# Greasy patches between arginines: fitting a two-helix binder to a plant protein

How can one small protein satisfy a surface that is oily in some places and positively charged in others? The target is a Retrotransposon Copia-like N-terminal domain-containing protein from Cuscuta europaea. Its binding site is mostly helical, with aromatic and aliphatic side chains lying among several arginines. Greasy side chains need similar neighbors, while each arginine favors a negative or polar partner.

The binder is a 68-residue minibinder whose two helices, joined by a loop, both face this site. Every structure and every verdict here is computed: a structure prediction model's interface score, not a laboratory assay, decides how each mutant fares. A mutant becomes the new parent sequence only when its predicted binding is stronger; otherwise the parent sequence stays as it was.

Target sequence: MIPPRTPLVSSAGTLLTELAQAISHVATNVTNIVTTKLLVVEDYTTWWTQFESFLVSQALLGMVDGSIQVPPTYSIDALNRQTPNPEFSTWLRIDQTIRSWLFATLSRDVLIDVRDLKHSYEMWEQLESRFMSVSLA

Starting binder sequence: SLYELLLDISGYAAASTAYQSYQAELQEAEEDGREEDAEDLRDIIEMIEGFLESLQASIEELAEELAQ

## Both helices, from target R93 to R108

What happens when four side chains change together, E25N+F51L+L55V+L62V? In the parent sequence, binder E25 on helix 1 forms a salt bridge with target R108. On helix 2, F51 lies against target Q96, S100 and F103, while L55 and L62 only graze S100 and R93.

This mutant is a poorer predicted binder. L51 keeps Q96 and F103 but loses S100, and the other three new residues hold no steady target contact. One likely factor is that N25 has no charge to offer R108, though the four substitutions cannot be separated.

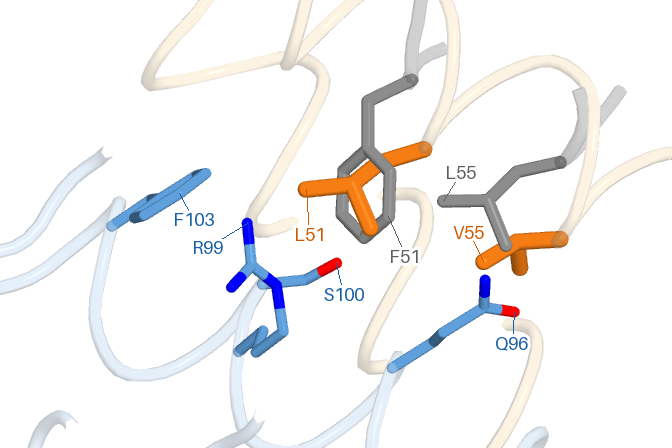
Close-up of F51L and L55V near target Q96, R99, S100 and F103, with the old side chains gray, the new ones orange and the target's residues blue. Each close-up shows one of several predicted models, with close polar atoms joined by dashes; some don't hold up in repeat predictions, and the text doesn't count them.

Does binder position 4, near the start of helix 1, need its charge? E4T tests this. E4 hydrogen-bonds to target T90 and both lies against R93 and forms a salt bridge with it.

The substitution is predicted to impair binding. T4 merely brushes R93, and binder S21 also loses its hydrogen bond to target K37. Threonine is uncharged, so it probably cannot replace the attraction between E4 and the arginine.

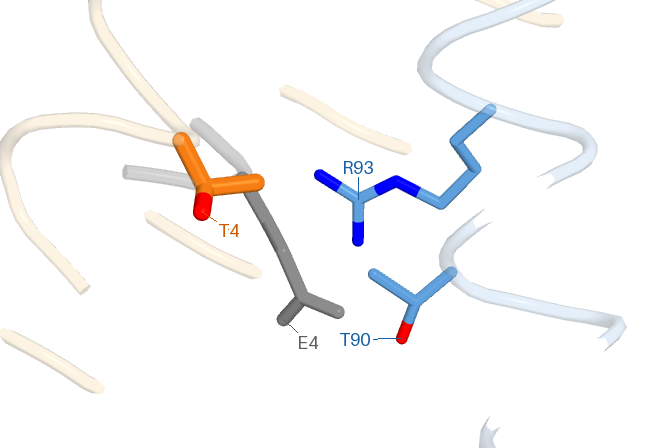
Close-up of E4T beside target T90 and R93.

What does A24E do, further along helix 1? A24 has no steady contact with the target.

Predicted binding is essentially unchanged. E24 finds no steady partner either, although binder D40 gains a backbone hydrogen bond to target R115. A side chain that meets nothing on the target probably has little direct influence on the interface.

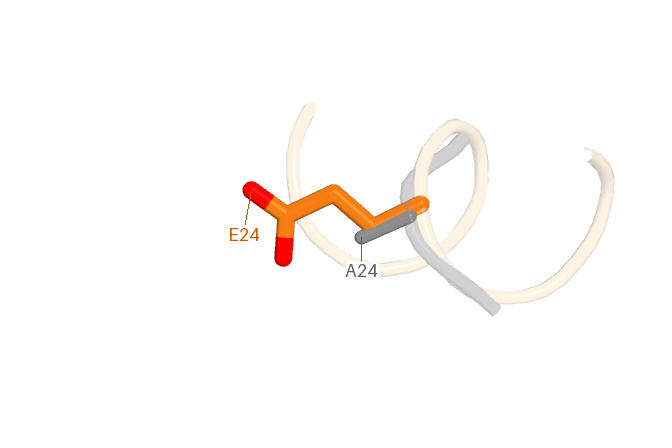
Close-up of A24E, where no target residue is near enough to be drawn.

Can new contacts along helix 1 make up for changed charges elsewhere? The mutant is L6V+A13R+E25P+D40R. L6 and A13 start without steady target contacts, E25 pairs with target R108, and D40 on helix 2 rests against I112.

The result is a predicted loss. V6 reaches target I23, and R13 lies against N29 and hydrogen-bonds to the backbone of S24 and A27. But P25 touches nothing steadily, and R40 hardly meets I112. Losing the negative charge opposite R108 may matter, as it may have with E25N, but neither mutant isolates position 25.

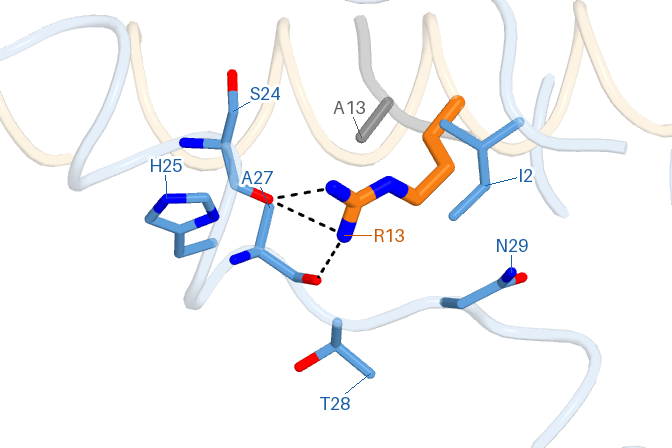
Close-up of A13R near target I2, S24, H25, A27, T28 and N29.

## Helix 2 over target R108

How does helix 2 respond to D37R+I44Y+F51Q+E64M? D37 forms a salt bridge with target R108, I44 sits against R108 and I112, and F51 covers Q96, S100 and F103. E64 has no steady contact.

This is expected to be a much weaker binder. The model gives no trustworthy placement for the mutant, so its new contacts cannot be read. D37R does put a positive charge where a negative one faced R108, a plausible source of repulsion, but the blame cannot be assigned to one substitution.

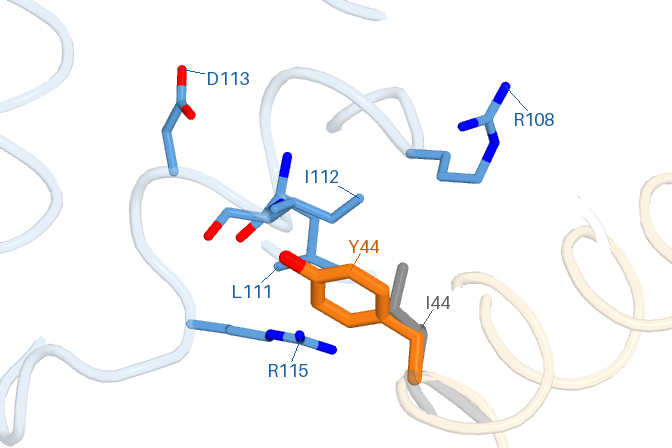
Close-up of I44Y, laid onto the earlier design's pose, with target R108, L111, I112, D113 and R115.

Is one greasy side chain as good as another at position 41? L41M swaps a branched side chain for a more flexible one. L41 lies against target R108.

Predicted binding is weaker. M41 still covers R108, while E4, far away on helix 1, loses its hydrogen bond to T90. The local contact survives, so the contacts do not really explain the loss.

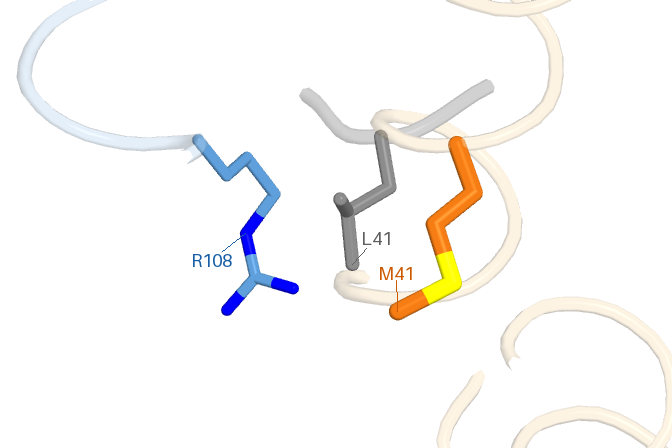
Close-up of L41M beside target R108.

## The corner around target R93

Does R93 need a second acid on helix 1? D8S removes one. D8 lies against R93 and shares a salt bridge with it, one turn along from E4.

The mutant is a better predicted binder, and S8 enters the parent sequence. S8 only skims R93 and T97, but binder E61 on helix 2 now forms a salt bridge with R93. Y22 gains a hydrogen bond to the backbone of R108, and S54 gains one to Q96. Perhaps E61 makes the charge of D8 dispensable, though other contacts are lost and the gain is not fully explained.

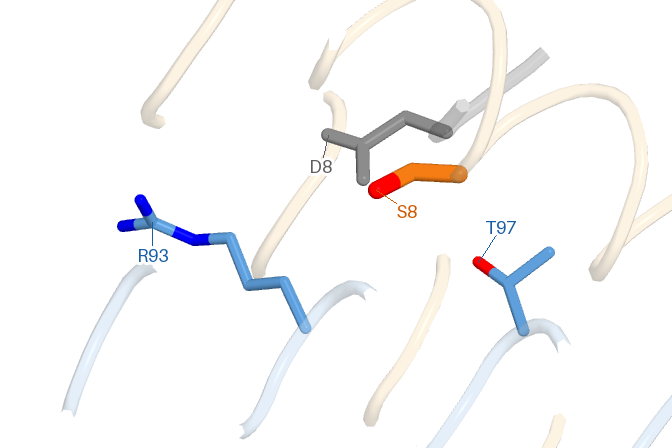
Close-up of D8S beside target R93 and T97.

Would a polar side chain serve at position 62, near the end of helix 2? In L62Q, the leucine being replaced rests against R93.

The computed outcome is nearly level with the parent sequence. Q62 still rests against R93, and E4 regains a salt bridge there, while S54 loses its hydrogen bond to Q96. Leucine and glutamine are similar in size, which may be why either can cover the arginine.

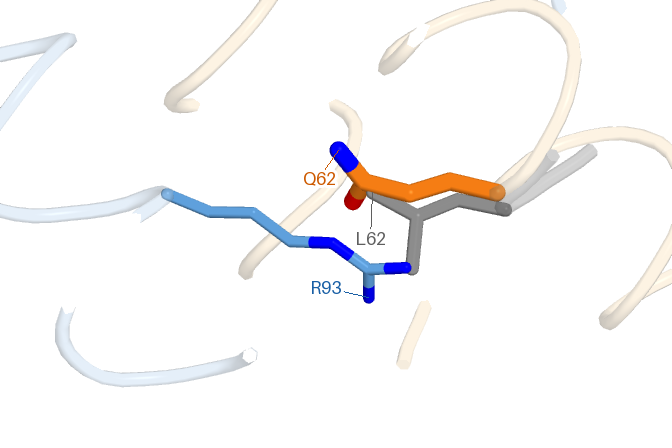
Close-up of L62Q beside target R93.

If acids suit R93, why not add one at position 5? L5D does so. L5 lightly touches target L19, a greasy neighbor.

Binding is predicted to be weaker. D5 does form a salt bridge with R93, and S8 hydrogen-bonds to it. Yet L7 loses its packing on I94 and its backbone hydrogen bond to T97, and E4 lets go of T90. The extra charge probably does not repay what the neighboring residues give up.

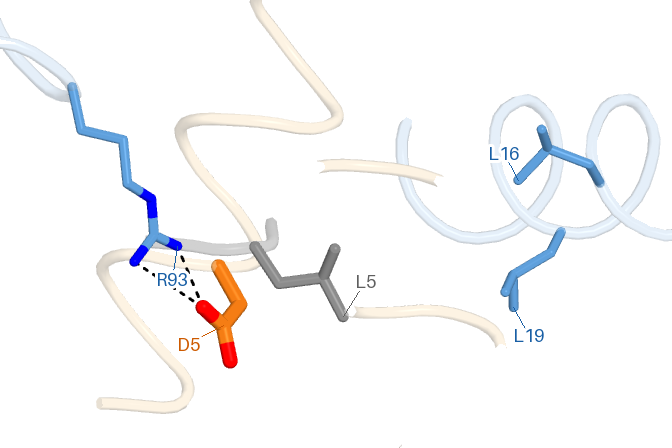
Close-up of L5D near target L16, L19 and R93.

What if the charge at position 4 is reversed, with E4K? In the current parent sequence, E4 hydrogen-bonds to target T90 and lies against it.

A large predicted loss follows. K4 still lies against T90, but the hydrogen bond is gone. Lysine also brings a positive charge close to R93, where repulsion is the likely penalty.

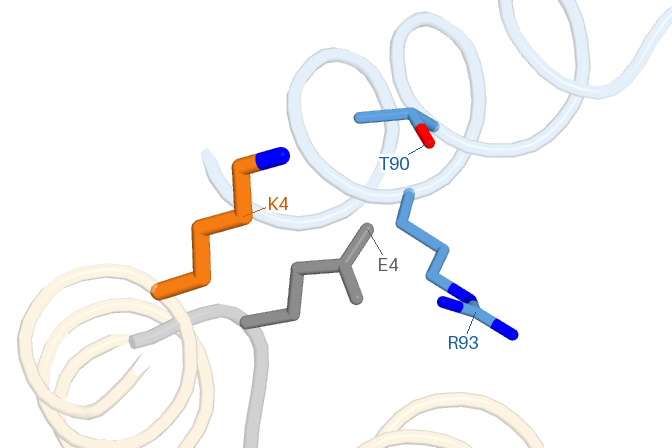
Close-up of E4K beside target T90 and R93.

## The center, around target S100, W101 and F103

Can the middle of the interface absorb A14N+M47R+F51I+L62R? A14 sits against target W101, and M47 against F103 and R115. F51 covers Q96, R99, S100 and F103, and L62 rests on R93.

This mutant is a poorer predicted binder. N14 reaches V30, W101 and A104, and R47 gains a salt bridge with target D116. I51, however, loses Q96, and R62 places like charge near R93. That last clash may contribute, but the substitutions arrive together.

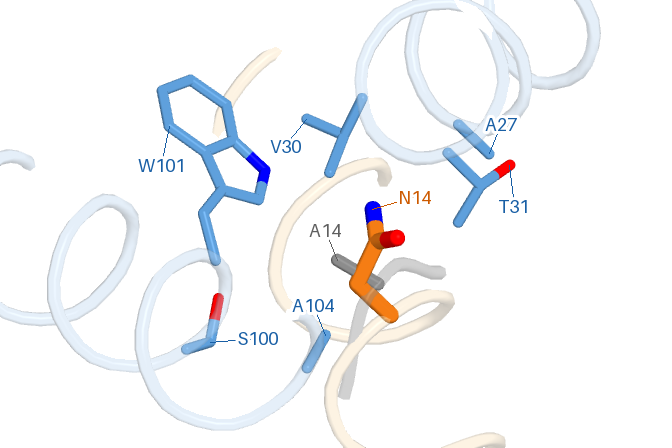
Close-up of A14N near target A27, V30, T31, S100, W101 and A104.

Does a larger ring at position 7 suit the greasy pocket? The mutant is L7F+A15G+F51L+L62Q. L7 nestles among target L60, I94 and W101, with a backbone hydrogen bond to T97. A15 skirts S100, F51 covers Q96, R99, S100 and F103, and L62 lies on R93.

The combination is predicted to impair binding. F7 keeps L60, W101 and the T97 hydrogen bond, trading I94 for Q58. G15 gains a backbone hydrogen bond to S100, and positions 51 and 62 keep their partners. So little is lost that the contacts do not account for the result; L62Q alone was nearly neutral.

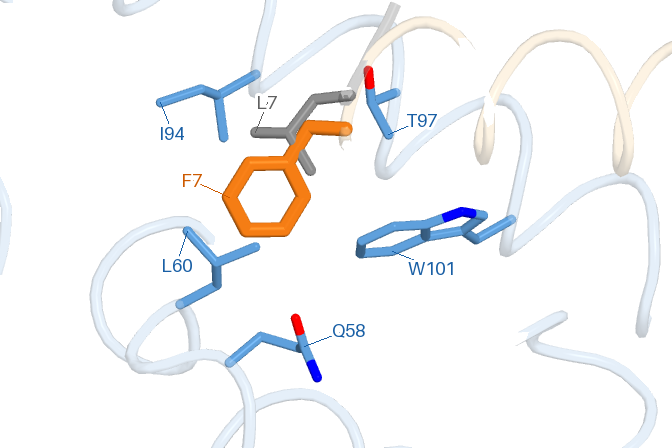
Close-up of L7F near target Q58, L60, I94, T97 and W101.

What can a polar ring do at position 55 on helix 2? L55H replaces a leucine that rests against target Q96.

Here there is a predicted gain, and H55 joins S8 in the parent sequence. H55 keeps Q96, adds T97 and hydrogen-bonds to S100. E4 also regains its salt bridge with R93, though I44 loses contact with R108 and I112. Histidine's polarity probably suits this stretch, since leucine cannot hydrogen-bond through its side chain.

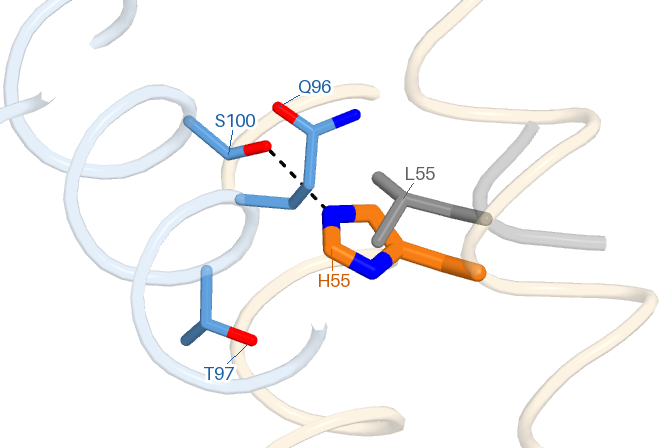
Close-up of L55H beside target Q96, T97 and S100.

## Helix 2 between target R108 and R115

Can the charged and greasy positions of helix 2 be rearranged? D40F+L41D+I44V+S58N does this. D40 lies against target I112 and pairs with R115 through a salt bridge and a backbone hydrogen bond. L41 covers R108, I44 meets F103 and L111, and S58 lies against R93.

The prediction barely moves. F40 now covers R108, L111, I112 and R115, while D41 forms a salt bridge with R108. V44 and N58 keep the old partners, but E61 loses its salt bridge with R93. Gains and losses may simply offset one another.

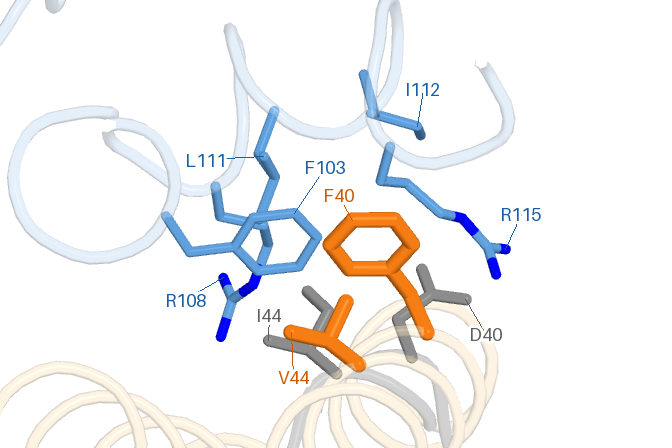
Close-up of D40F and I44V near target F103, R108, L111, I112 and R115.

Does position 47 need a greasy side chain? M47Q offers a polar one of similar length. M47 lies against target F103 and R115.

The mutant is predicted to bind about as well as the parent sequence. Q47 keeps both contacts and adds hydrogen bonds to the side chain and backbone of R115. D40, meanwhile, loses its salt bridge and backbone hydrogen bond to that same arginine. One polar contact has probably taken the place of another.

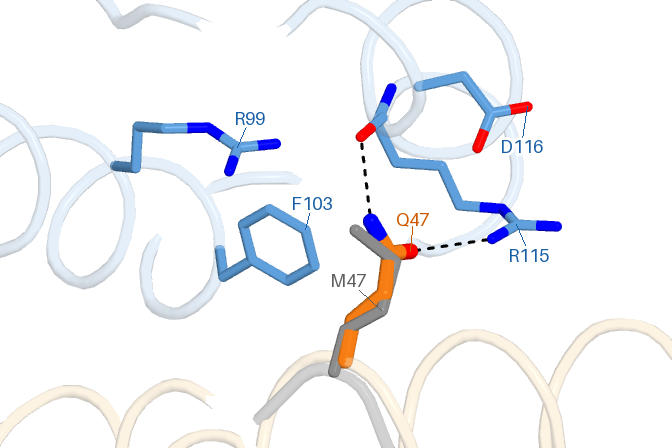
Close-up of M47Q near target R99, F103, R115 and D116.

## Helix 1, from target I23 to R108

How much does helix 1 depend on the shapes of its greasy residues? L5I+L7T+A14L+E61D changes three of them, plus an acid on helix 2. L5 skims target L16 and L19. L7 fills the space by L60, I94 and W101, A14 sits against S100 and W101, and E61 pairs with R93.

Predicted binding is far weaker. T7 touches only T97, L14 swaps S100 for V30, and D61 has no steady contact. Threonine is smaller and more polar than leucine, so the emptied pocket at position 7 is a likely contributor, though not an isolated one.

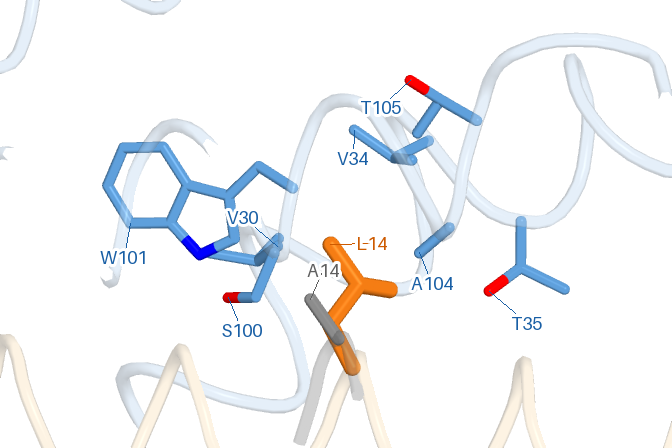
Close-up of A14L near target V30, V34, T35, S100, W101, A104 and T105.

Can helix 1 take a new mix of polar and greasy residues, L6Q+A13M+Q20E+Y22F? L6 rests on target I23, A13 grazes N29, and Q20 touches nothing steadily. Y22 lies against R108 and L111 and hydrogen-bonds to the backbone of L106 and R108.

This mutant is a better predicted binder, and all four substitutions are carried forward. Q6 hydrogen-bonds to target Q58, and M13 covers A27 and N29. F22 gives up the hydrogen bonds but lies against S107, R108 and L111; E20 still has no steady contact. The larger M13 probably helps by covering more surface, but no single substitution can claim the gain.

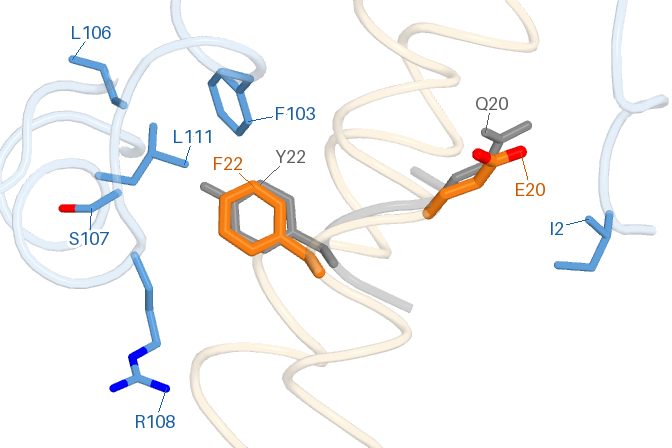
Close-up of Y22F and Q20E near target I2, F103, L106, S107, R108 and L111.

Does the length of the acid at position 4 matter? E4D keeps the negative charge on a shorter side chain. E4 forms a salt bridge with target R93.

The outcome is practically the same, so E4 stays. D4 only grazes R93, yet little predicted binding is lost. Keeping the negative charge nearby may be enough.

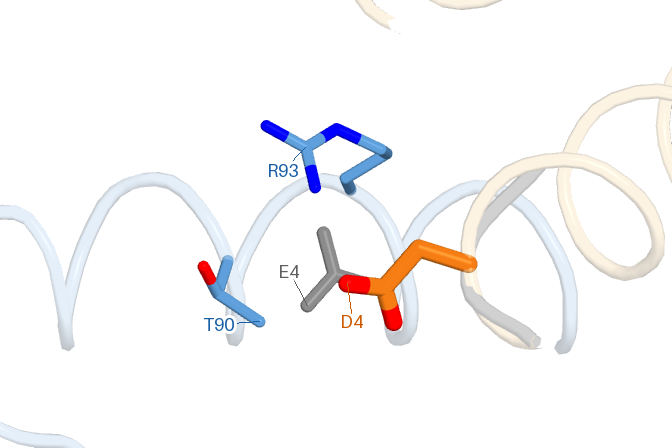
Close-up of E4D beside target T90 and R93.

## The finished interface

The best design carries D8S, L55H, L6Q, A13M, Q20E and Y22F, and is expected to be a far stronger binder than the starting sequence.

Final binder sequence: SLYELQLSISGYMAASTAYESFQAELQEAEEDGREEDAEDLRDIIEMIEGFLESHQASIEELAEELAQ

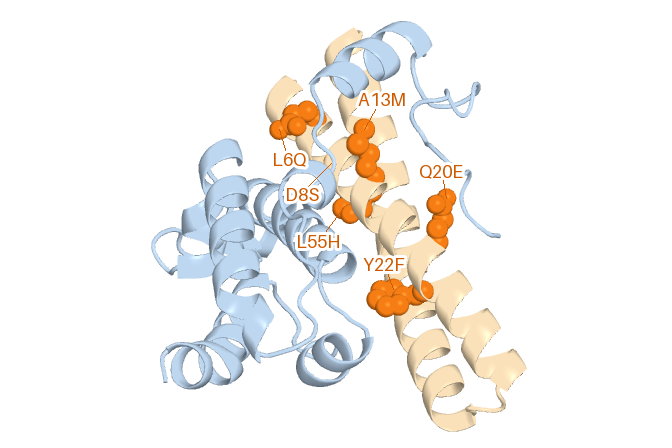
The whole final complex, with the target pale blue, the binder pale orange and the side chains that differ from the start shown as orange spheres.

## What this target wants from a binder

What do the predictions favor? Near target R93, they favor a negative charge at binder position 4: aspartate does about as well as glutamate, threonine is worse and lysine much worse. More acid is not automatically better, since D8S is a predicted gain and L5D a predicted loss.

In the greasy center, L7 fits among target Q58, L60, I94 and W101, and F51 lies against Q96, R99, S100 and F103. Replacements at both positions appear only in weaker mutants, but always alongside other changes, so keeping a large greasy side chain there is a sensible default rather than a proven rule. H55 has clearer support: a polar ring that reaches S100 is favored over leucine.

Around R108, acids at positions 25 and 37 suit the target's positive charge, though their losses were never tested alone. Leucine is favored over methionine at position 41, yet aspartate was tolerated there within a larger rearrangement. Positions 47 and 62 accept glutamine, and position 24, which meets nothing, accepts glutamate.

Along helix 1, Q6, M13 and F22 are favored as a set, together with E20. What to avoid most is a positive charge facing the target's arginines, which is clearest at position 4, and any new contact that costs the greasy center its hold.